Sequence edits in a minibinder against a DUF424 protein

The target is a DUF424-containing protein from a mine drainage metagenome, possibly a single domain of it.

Target sequence: MAPDPVEPDLGYVMRVHRVRAEFLVAACDAELLGRDLPVGTAGRTVKVTPEFYGERRVTRDELLWALQRATIANLLGARTLRLAQEGGFVDPTDAGDLGGVPHAEIFAMLG

Starting binder: MFFIFVFKEEDGNKISQVFEAKEENGKIVELKRINGIEDEKIQKKLMKIERKEGESLKDWLKRFAQAFAEEFGLEPVKVRVLQ

A model of the two together, with the target as the first chain:
Amino acid sequence: MAPDPVEPDLGYVMRVHRVRAEFLVAACDAELLGRDLPVGTAGRTVKVTPEFYGERRVTRDELLWALQRATIANLLGARTLRLAQEGGFVDPTDAGDLGGVPHAEIFAMLG
Amino acid sequence: MFFIFVFKEEDGNKISQVFEAKEENGKIVELKRINGIEDEKIQKKLMKIERKEGESLKDWLKRFAQAFAEEFGLEPVKVRVLQ
């Protein structure tokens, strides 16, 4: 399958949480907002909330630009992780899974 | 302040738990879940964990992480505070 060519893609949401020198980028595939993702075996879920991941749609270029400034990133969803991996922000060994959805948490980024 | 915890489940998957906290004199006066498991019982329990005299912020938060991990059968992997 060929990768997407150059087009504005608003398939992401992103929220920046700034605390002094820290610049936390939380981003996910936009269609994940509001979903409850199962965790563990006890019927527990984590809700994908706009308070953490944002509600404003952003382009791939906006997300990449933010990741270049980030000191911490929390990325959720196949499309978001693919973009971050293509941009060199995510090592495949940092990538994992949250309720069947690709997920990565990156600390000590060179923001 | 942001309290960032990473926990590991039995199957090896990781959970990000993020709280926004307001602290006064070694006590949490406000604790808001920003990401992760939503549970009022654990949040009330965590707010009762007071910082000991001479205890570093990181060691205090390790006690938060341990209490959370015990409640949900998780393994603490990382504790980070943003302030």
């Amino acid at each position: 399958m060929a990768p997407d060519p150059v087009e504005p893609d608003l398939g992401y949401v992103m929220r920046v949480h700034r605390v002094r020198a820290e610049f936390l980028v939380a981003a996910c595939d936009a269609e994940l907002l509001g979903r409850d993702l199962p965790v563990g075996t006890a019927g527990r879920t984590v809700k994908v909330t706009p308070e953490f991941y944002g509600e404003r749609r952003v382009t791939r270029d906006e997300l990449l630009w933010a990741l270049q400034r980030a000191t911490i990133a929390n990325l959720l969803g196949a499309r978001t992780l693919r973009l971050a991996q293509e941009g060199g922000f995510v090592d495949p060994t940092d990538a994992g899974d949250l309720g069947g959805v690709p997920h990565a948490e990156i600390f000590a980024m060179l923001g | 302040m942001f309290f960032i915890f990473v926990f590991k489940e039995e199957d090896g998957n990781k959970i990000s738990q993020v709280f926004e906290a307001k602290e006064e004199n070694g006590k949490i006066v406000e604790l808001k879940r920003i990401n992760g498991i939503e549970d009022e019982k654990i949040q009330k329990k965590l707010m009762k964990i007071e910082r000991k005299e001479g205890e570093s912020l990181k060691d205090w938060l390790k006690r938060f992480a341990q209490a959370f991990a015990e409640e949900f059968g998780l393994e603490p992997v990382k504790v980070r505070v943003l302030q």

All structures and binding changes were predicted computationally, and none was confirmed by measurement.

Per the model, binding after Lys78Asn moved downward from the starting baseline. The binder's strand 4 lysine had lain against target Phe107, which the shorter asparagine only grazed. Binder Ile4 picked up target Leu24, while binder Lys32 lost packing with target Glu51. Which difference mattered was unclear, and the edit was dropped.

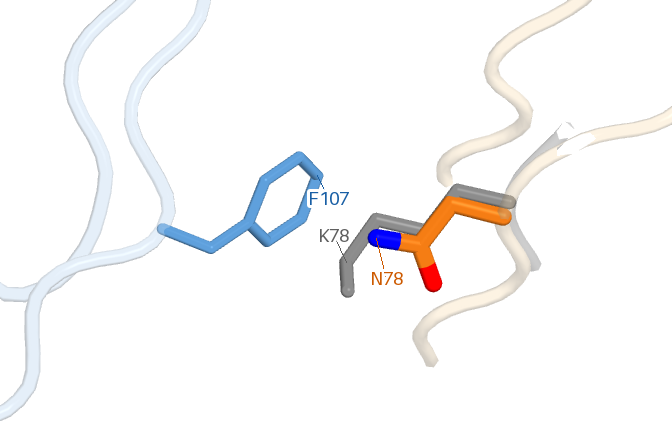
Lys78Asn beside target Phe107, with the old side chain gray, the new one orange and target residues blue. Dashes in these pictures mark polar contacts in a single prediction; the discussion ignores those that don't recur across predictions.

The Glu9Leu variant far outperformed the baseline in predicted binding and replaced it. In strand 1, glutamate had hydrogen-bonded to the backbone of target Gly40, whereas leucine nestled against Val39 and Gly40, probably burying nonpolar surface without the cost of desolvating a charge. Binder Glu10, Asn13 and Lys14 also gained hydrogen bonds to target Thr41, Asp97 and His103 respectively, although binder Ser16 lost its bond to target Asn74.

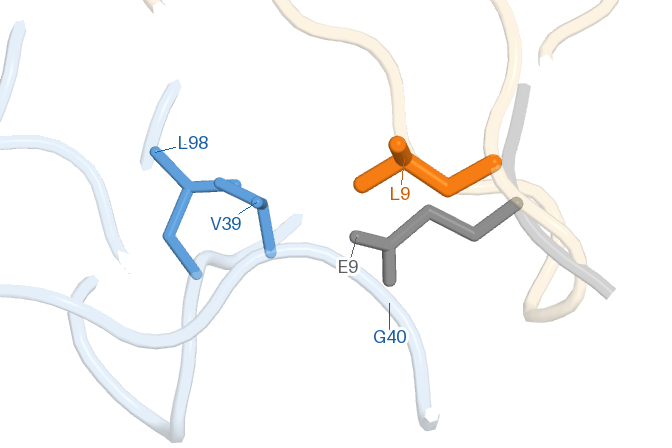
Glu9Leu with target Val39, Gly40 and Leu98.

With Phe2Tyr + Asn13Val + Ile34Met, predicted affinity was neither raised nor lowered appreciably. Tyrosine added a hydrogen bond to target His17, and methionine a backbone bond to target Thr49. Valine, lacking a polar side chain, gave up the bond to target Asp97 and leaned on Leu98. Backbone bonds to target His103 and Glu105 also disappeared, so gains and losses may have cancelled. The baseline stayed.

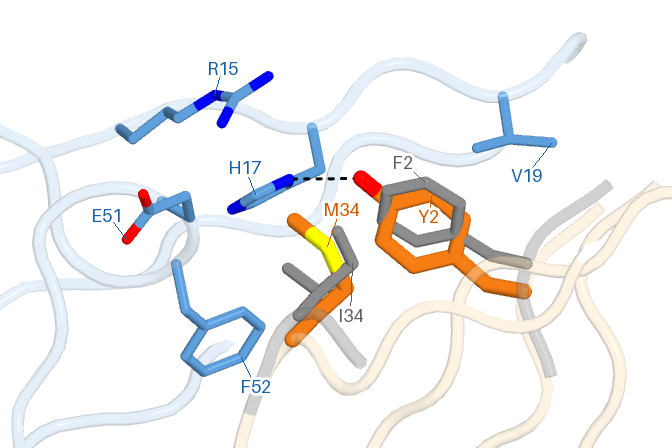
Ile34Met and Phe2Tyr with target His17, Val19, Glu51 and Phe52.

For Lys32Ala + Asn35Asp + Leu82Tyr, modelled binding worsened sharply, and the set was discarded. The complex could not be placed reliably, leaving no new contacts to interpret. Aspartate may have been unwelcome beside target Phe52, or tyrosine too bulky where leucine had fitted against target Val19, Glu22 and Ile72. Lys32 had only brushed target Glu51. No edit could be blamed individually.

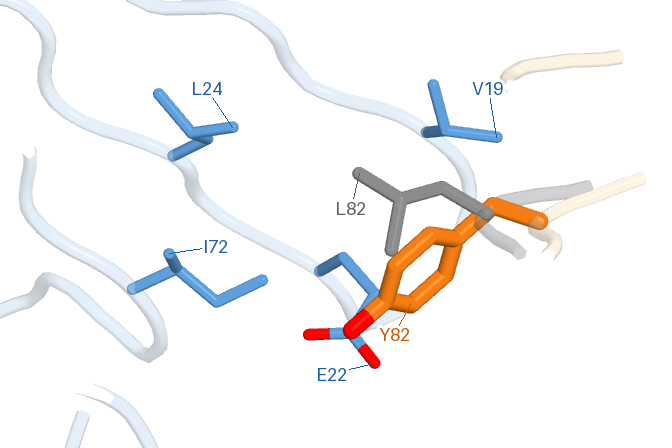
Leu82Tyr, laid onto the earlier design's pose, with target Val19, Glu22, Leu24 and Ile72.

After Lys14Arg, computed binding moved neither up nor down, and lysine stayed. Both residues bonded to target His103 through the backbone of binder strand 2, an interaction that a similar side chain would plausibly leave alone.

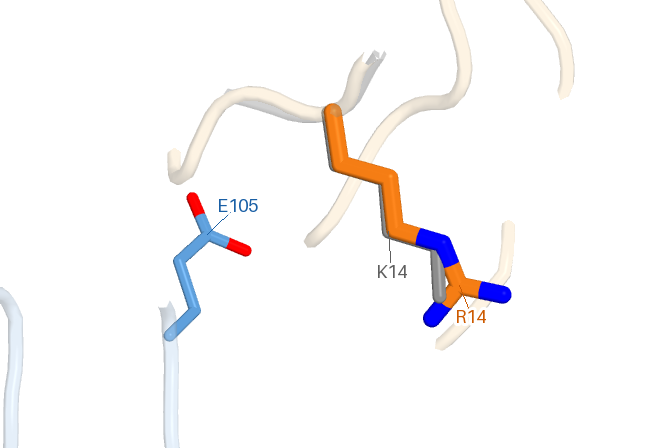
Lys14Arg near target Glu105.

The Leu9Tyr + Ile34Thr + Arg80Gln variant fell far short of the baseline in predicted binding and was rejected. Tyrosine still met target Val39 and Gly40, and threonine added a backbone bond to target Thr49. Neutral glutamine, however, lost arginine's salt bridge to target Glu22 and its contact with Ile72. The binder also settled differently, with Phe2 leaving target His17 and Ile4 leaving target Phe107. The missing charge pair was a plausible but untested cause.

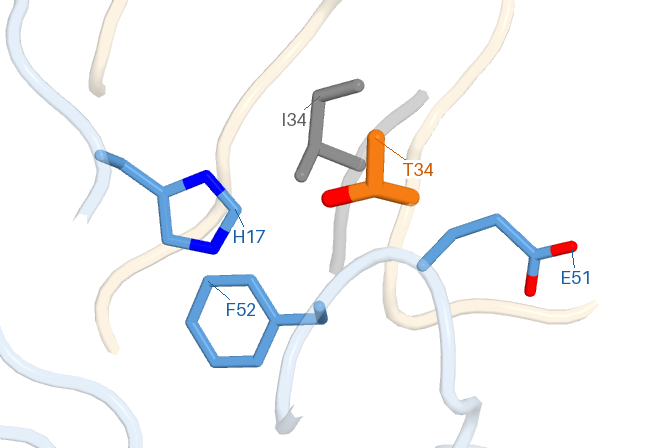
Ile34Thr with target His17, Glu51 and Phe52.

With Gly36Val, expected affinity was lowered drastically, so glycine stayed. This binder loop residue had only skimmed target Val46, and the variant gave no trustworthy binding arrangement. Glycine permits backbone angles that branched valine resists, so the loop may have needed that freedom, or simply lacked room.

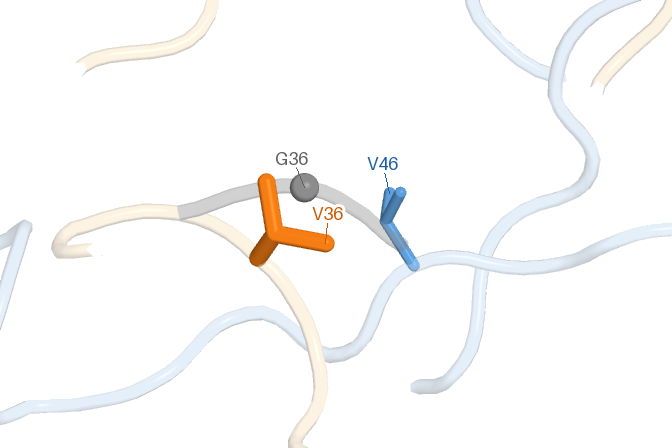
Gly36Val beside target Val46.

For Ile15Leu + Ile34Leu + Phe72His, modelled binding improved, making this the baseline. Leu15 moved from target Val39 and Leu98 to Val46. Leu34 kept target Phe52 and added a backbone bond to Thr49. His72, in helix 2, made a backbone bond to target Arg44, which phenylalanine had scarcely reached. That arginine also gained a salt bridge from binder Glu10 and contact with binder Leu74, while the bond to target His103 was lost. Closer engagement of Arg44 may have helped, but the edits were not separated.

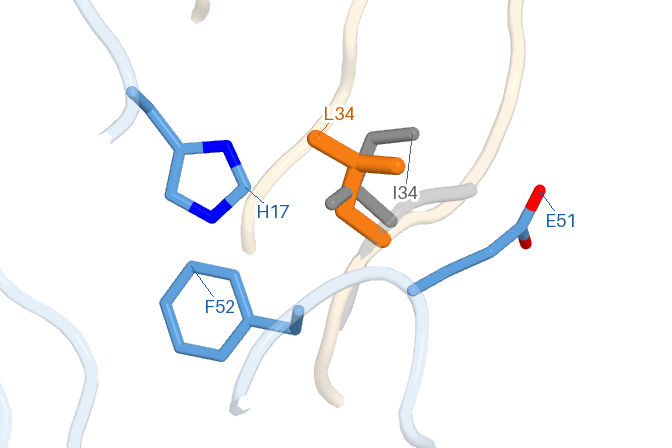
Ile34Leu with target His17, Glu51 and Phe52.

Per the model, Lys78Asp left binding about level, and it was not kept. Aspartate made no lasting contact, while binder Arg80 took up target Phe107 and lost its salt bridge to Glu22. That may have compensated. Losing contact at position 78 therefore seemed insufficient by itself to explain the earlier asparagine result.

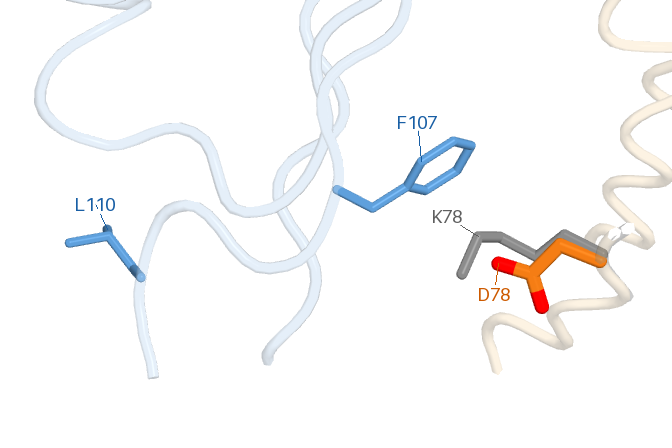
Lys78Asp with target Phe107 and Leu110.

The Asn35Tyr variant underperformed the baseline in predicted binding and was set aside. In strand 3, asparagine had rested against target Phe52. Tyrosine additionally reached Val46 and hydrogen-bonded to Tyr53, but neighboring binder Leu34 lost both target Phe52 and its backbone bond to Thr49. The large ring apparently made its contacts at its neighbor's expense.

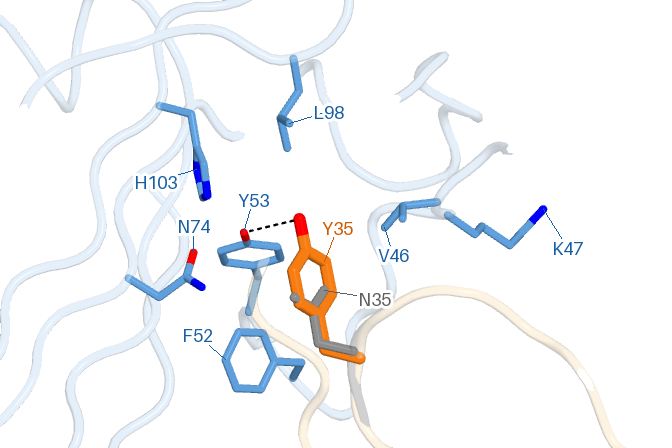
Asn35Tyr among target Val46, Phe52 and Tyr53.

With Val18Leu + Leu34Ile + Lys78Asn, computed affinity was lowered, and the baseline stood. Leu18 added target His17 to its Phe52 contact, Ile34 lost the backbone bond to target Thr49, and Asn78 still touched target Phe107. Bonds to target His103 and Asn74 returned, but binder Phe2 left target His17 and binder Leu82 left target Ile72. The larger Leu18 may have displaced Phe2, though Lys78Asn had already been unfavorable alone.

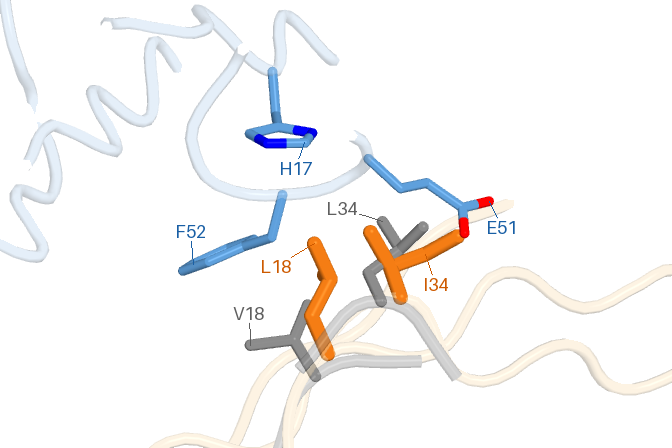
Leu34Ile and Val18Leu with target His17, Glu51 and Phe52.

For Arg51Lys, predicted binding held, and arginine stayed. Neither side chain at this binder loop position engaged the target consistently, and the charge was preserved, which probably explains the indifference.

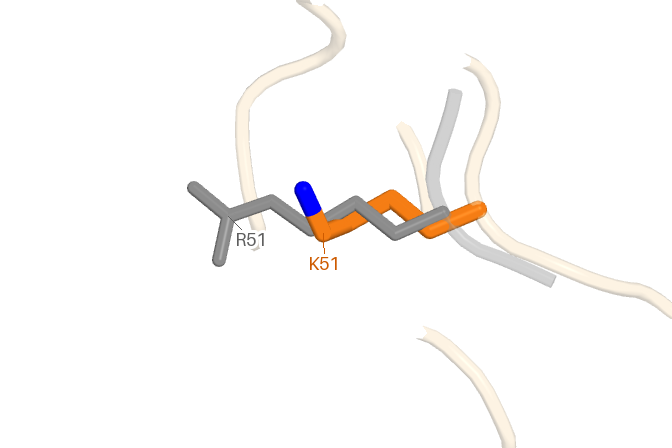
Arg51Lys, with no target residue close enough to draw.

After Leu82Arg, modelled binding moved steeply downward, and leucine was retained. Arginine formed a salt bridge with target Glu22 but abandoned Val19 and Ile72, while binder Lys78 lost target Phe107. An exposed charge pair seemingly could not replace leucine's nonpolar fit at the end of strand 4.

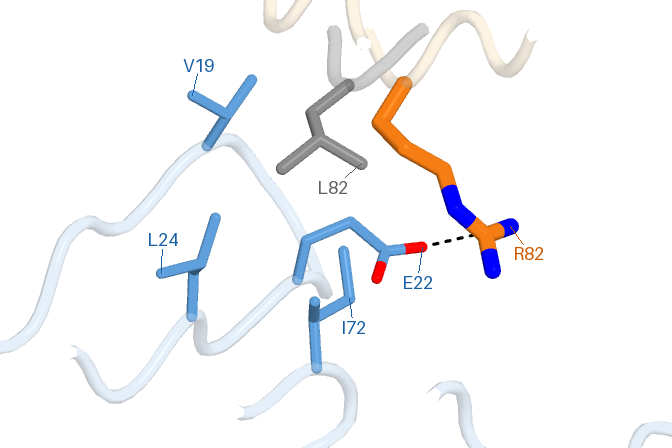
Leu82Arg with target Val19, Glu22, Leu24 and Ile72.

The Asn13Met variant trailed the baseline in predicted binding and was dropped. Methionine lay against target Gly96 and Asp97 but could not reproduce asparagine's hydrogen bond to the Asp97 backbone. That bond probably mattered, and the accompanying edits may have masked its loss in the earlier Asn13Val variant.

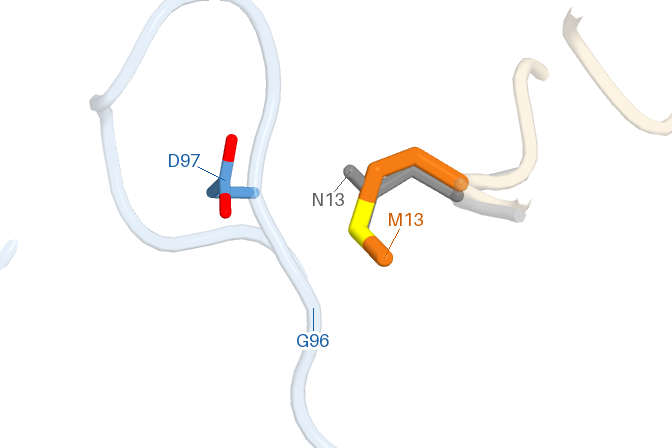
Asn13Met with target Gly96 and Asp97.

With Leu34Val + Lys41Asp + His72Phe, expected affinity was essentially unchanged, so none was adopted. Valine preserved the contacts with target Thr49 and Phe52 and added Glu51, while position 41, in helix 1, stayed off the interface. Phenylalanine touched target Arg44 without the backbone bond, and binder Glu10 lost its bonds to target Thr41 and Arg44. Those polar links thus looked less essential than they had earlier.

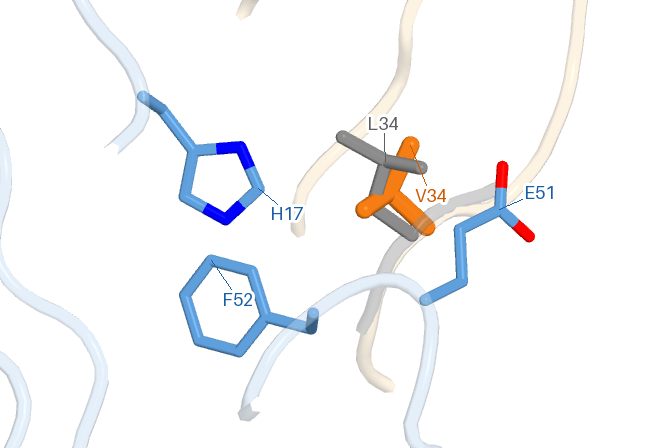
Leu34Val with target His17, Glu51 and Phe52.

For Phe2Met + Lys14Arg + Phe64Met, computed binding improved, and all were kept. Flexible methionine covered target His17 and Val19 as phenylalanine had. Arg14 restored the backbone bond to target His103, although this edit alone had been neutral when that bond was already present. Position 64, in helix 2, remained away from the target. Binder Arg80 gained target Phe107, and binder Leu74 left target Arg44. The contacts did not single out a cause.

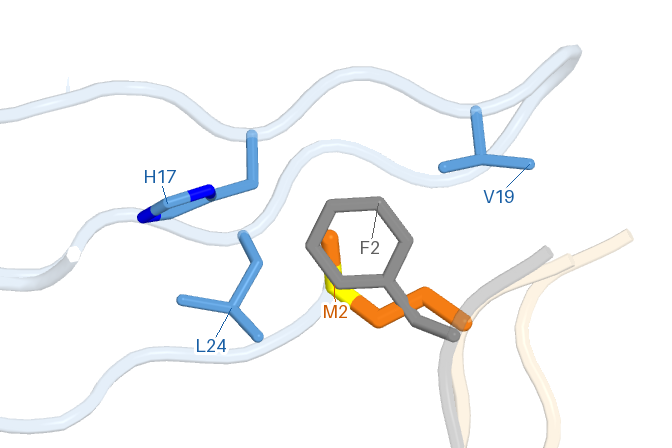
Phe2Met with target His17, Val19 and Leu24.

That variant was the best overall, with a confidently modelled interface and far better predicted binding than the start. It carried Phe2Met + Glu9Leu + Lys14Arg + Ile15Leu + Ile34Leu + Phe64Met + Phe72His.

Final binder: MMFIFVFKLEDGNRLSQVFEAKEENGKIVELKRLNGIEDEKIQKKLMKIERKEGESLKDWLKRMAQAFAEEHGLEPVKVRVLQ

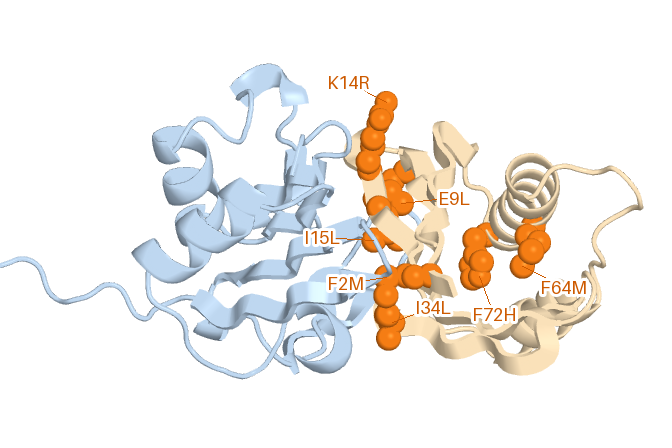
The final complex, with the target pale blue, the binder pale orange and side chains that differ from the start as orange spheres.

For this target, the predictions favor moderately sized nonpolar side chains on the binder's strands. The clearest cases are Leu9 against target Val39 and Gly40, and Leu82 against target Val19, Leu24 and Ile72. Less directly supported are binder Met2 at target His17, Ile4 and Val6 at target Phe107, Leu15 at target Val46, and Val18 at target Phe52. Among polar contacts, they favor a hydrogen-bonding residue at binder position 13 for the target Asp97 backbone and, tentatively, Arg80 near target Glu22 and backbone bonds from positions 14 and 34 to target His103 and Thr49. Binder position 36 is best left as glycine and position 35 as a compact asparagine. The changes to avoid are charge at 9 or 82, asparagine at 78, and bulk that adds contacts by displacing a neighbor.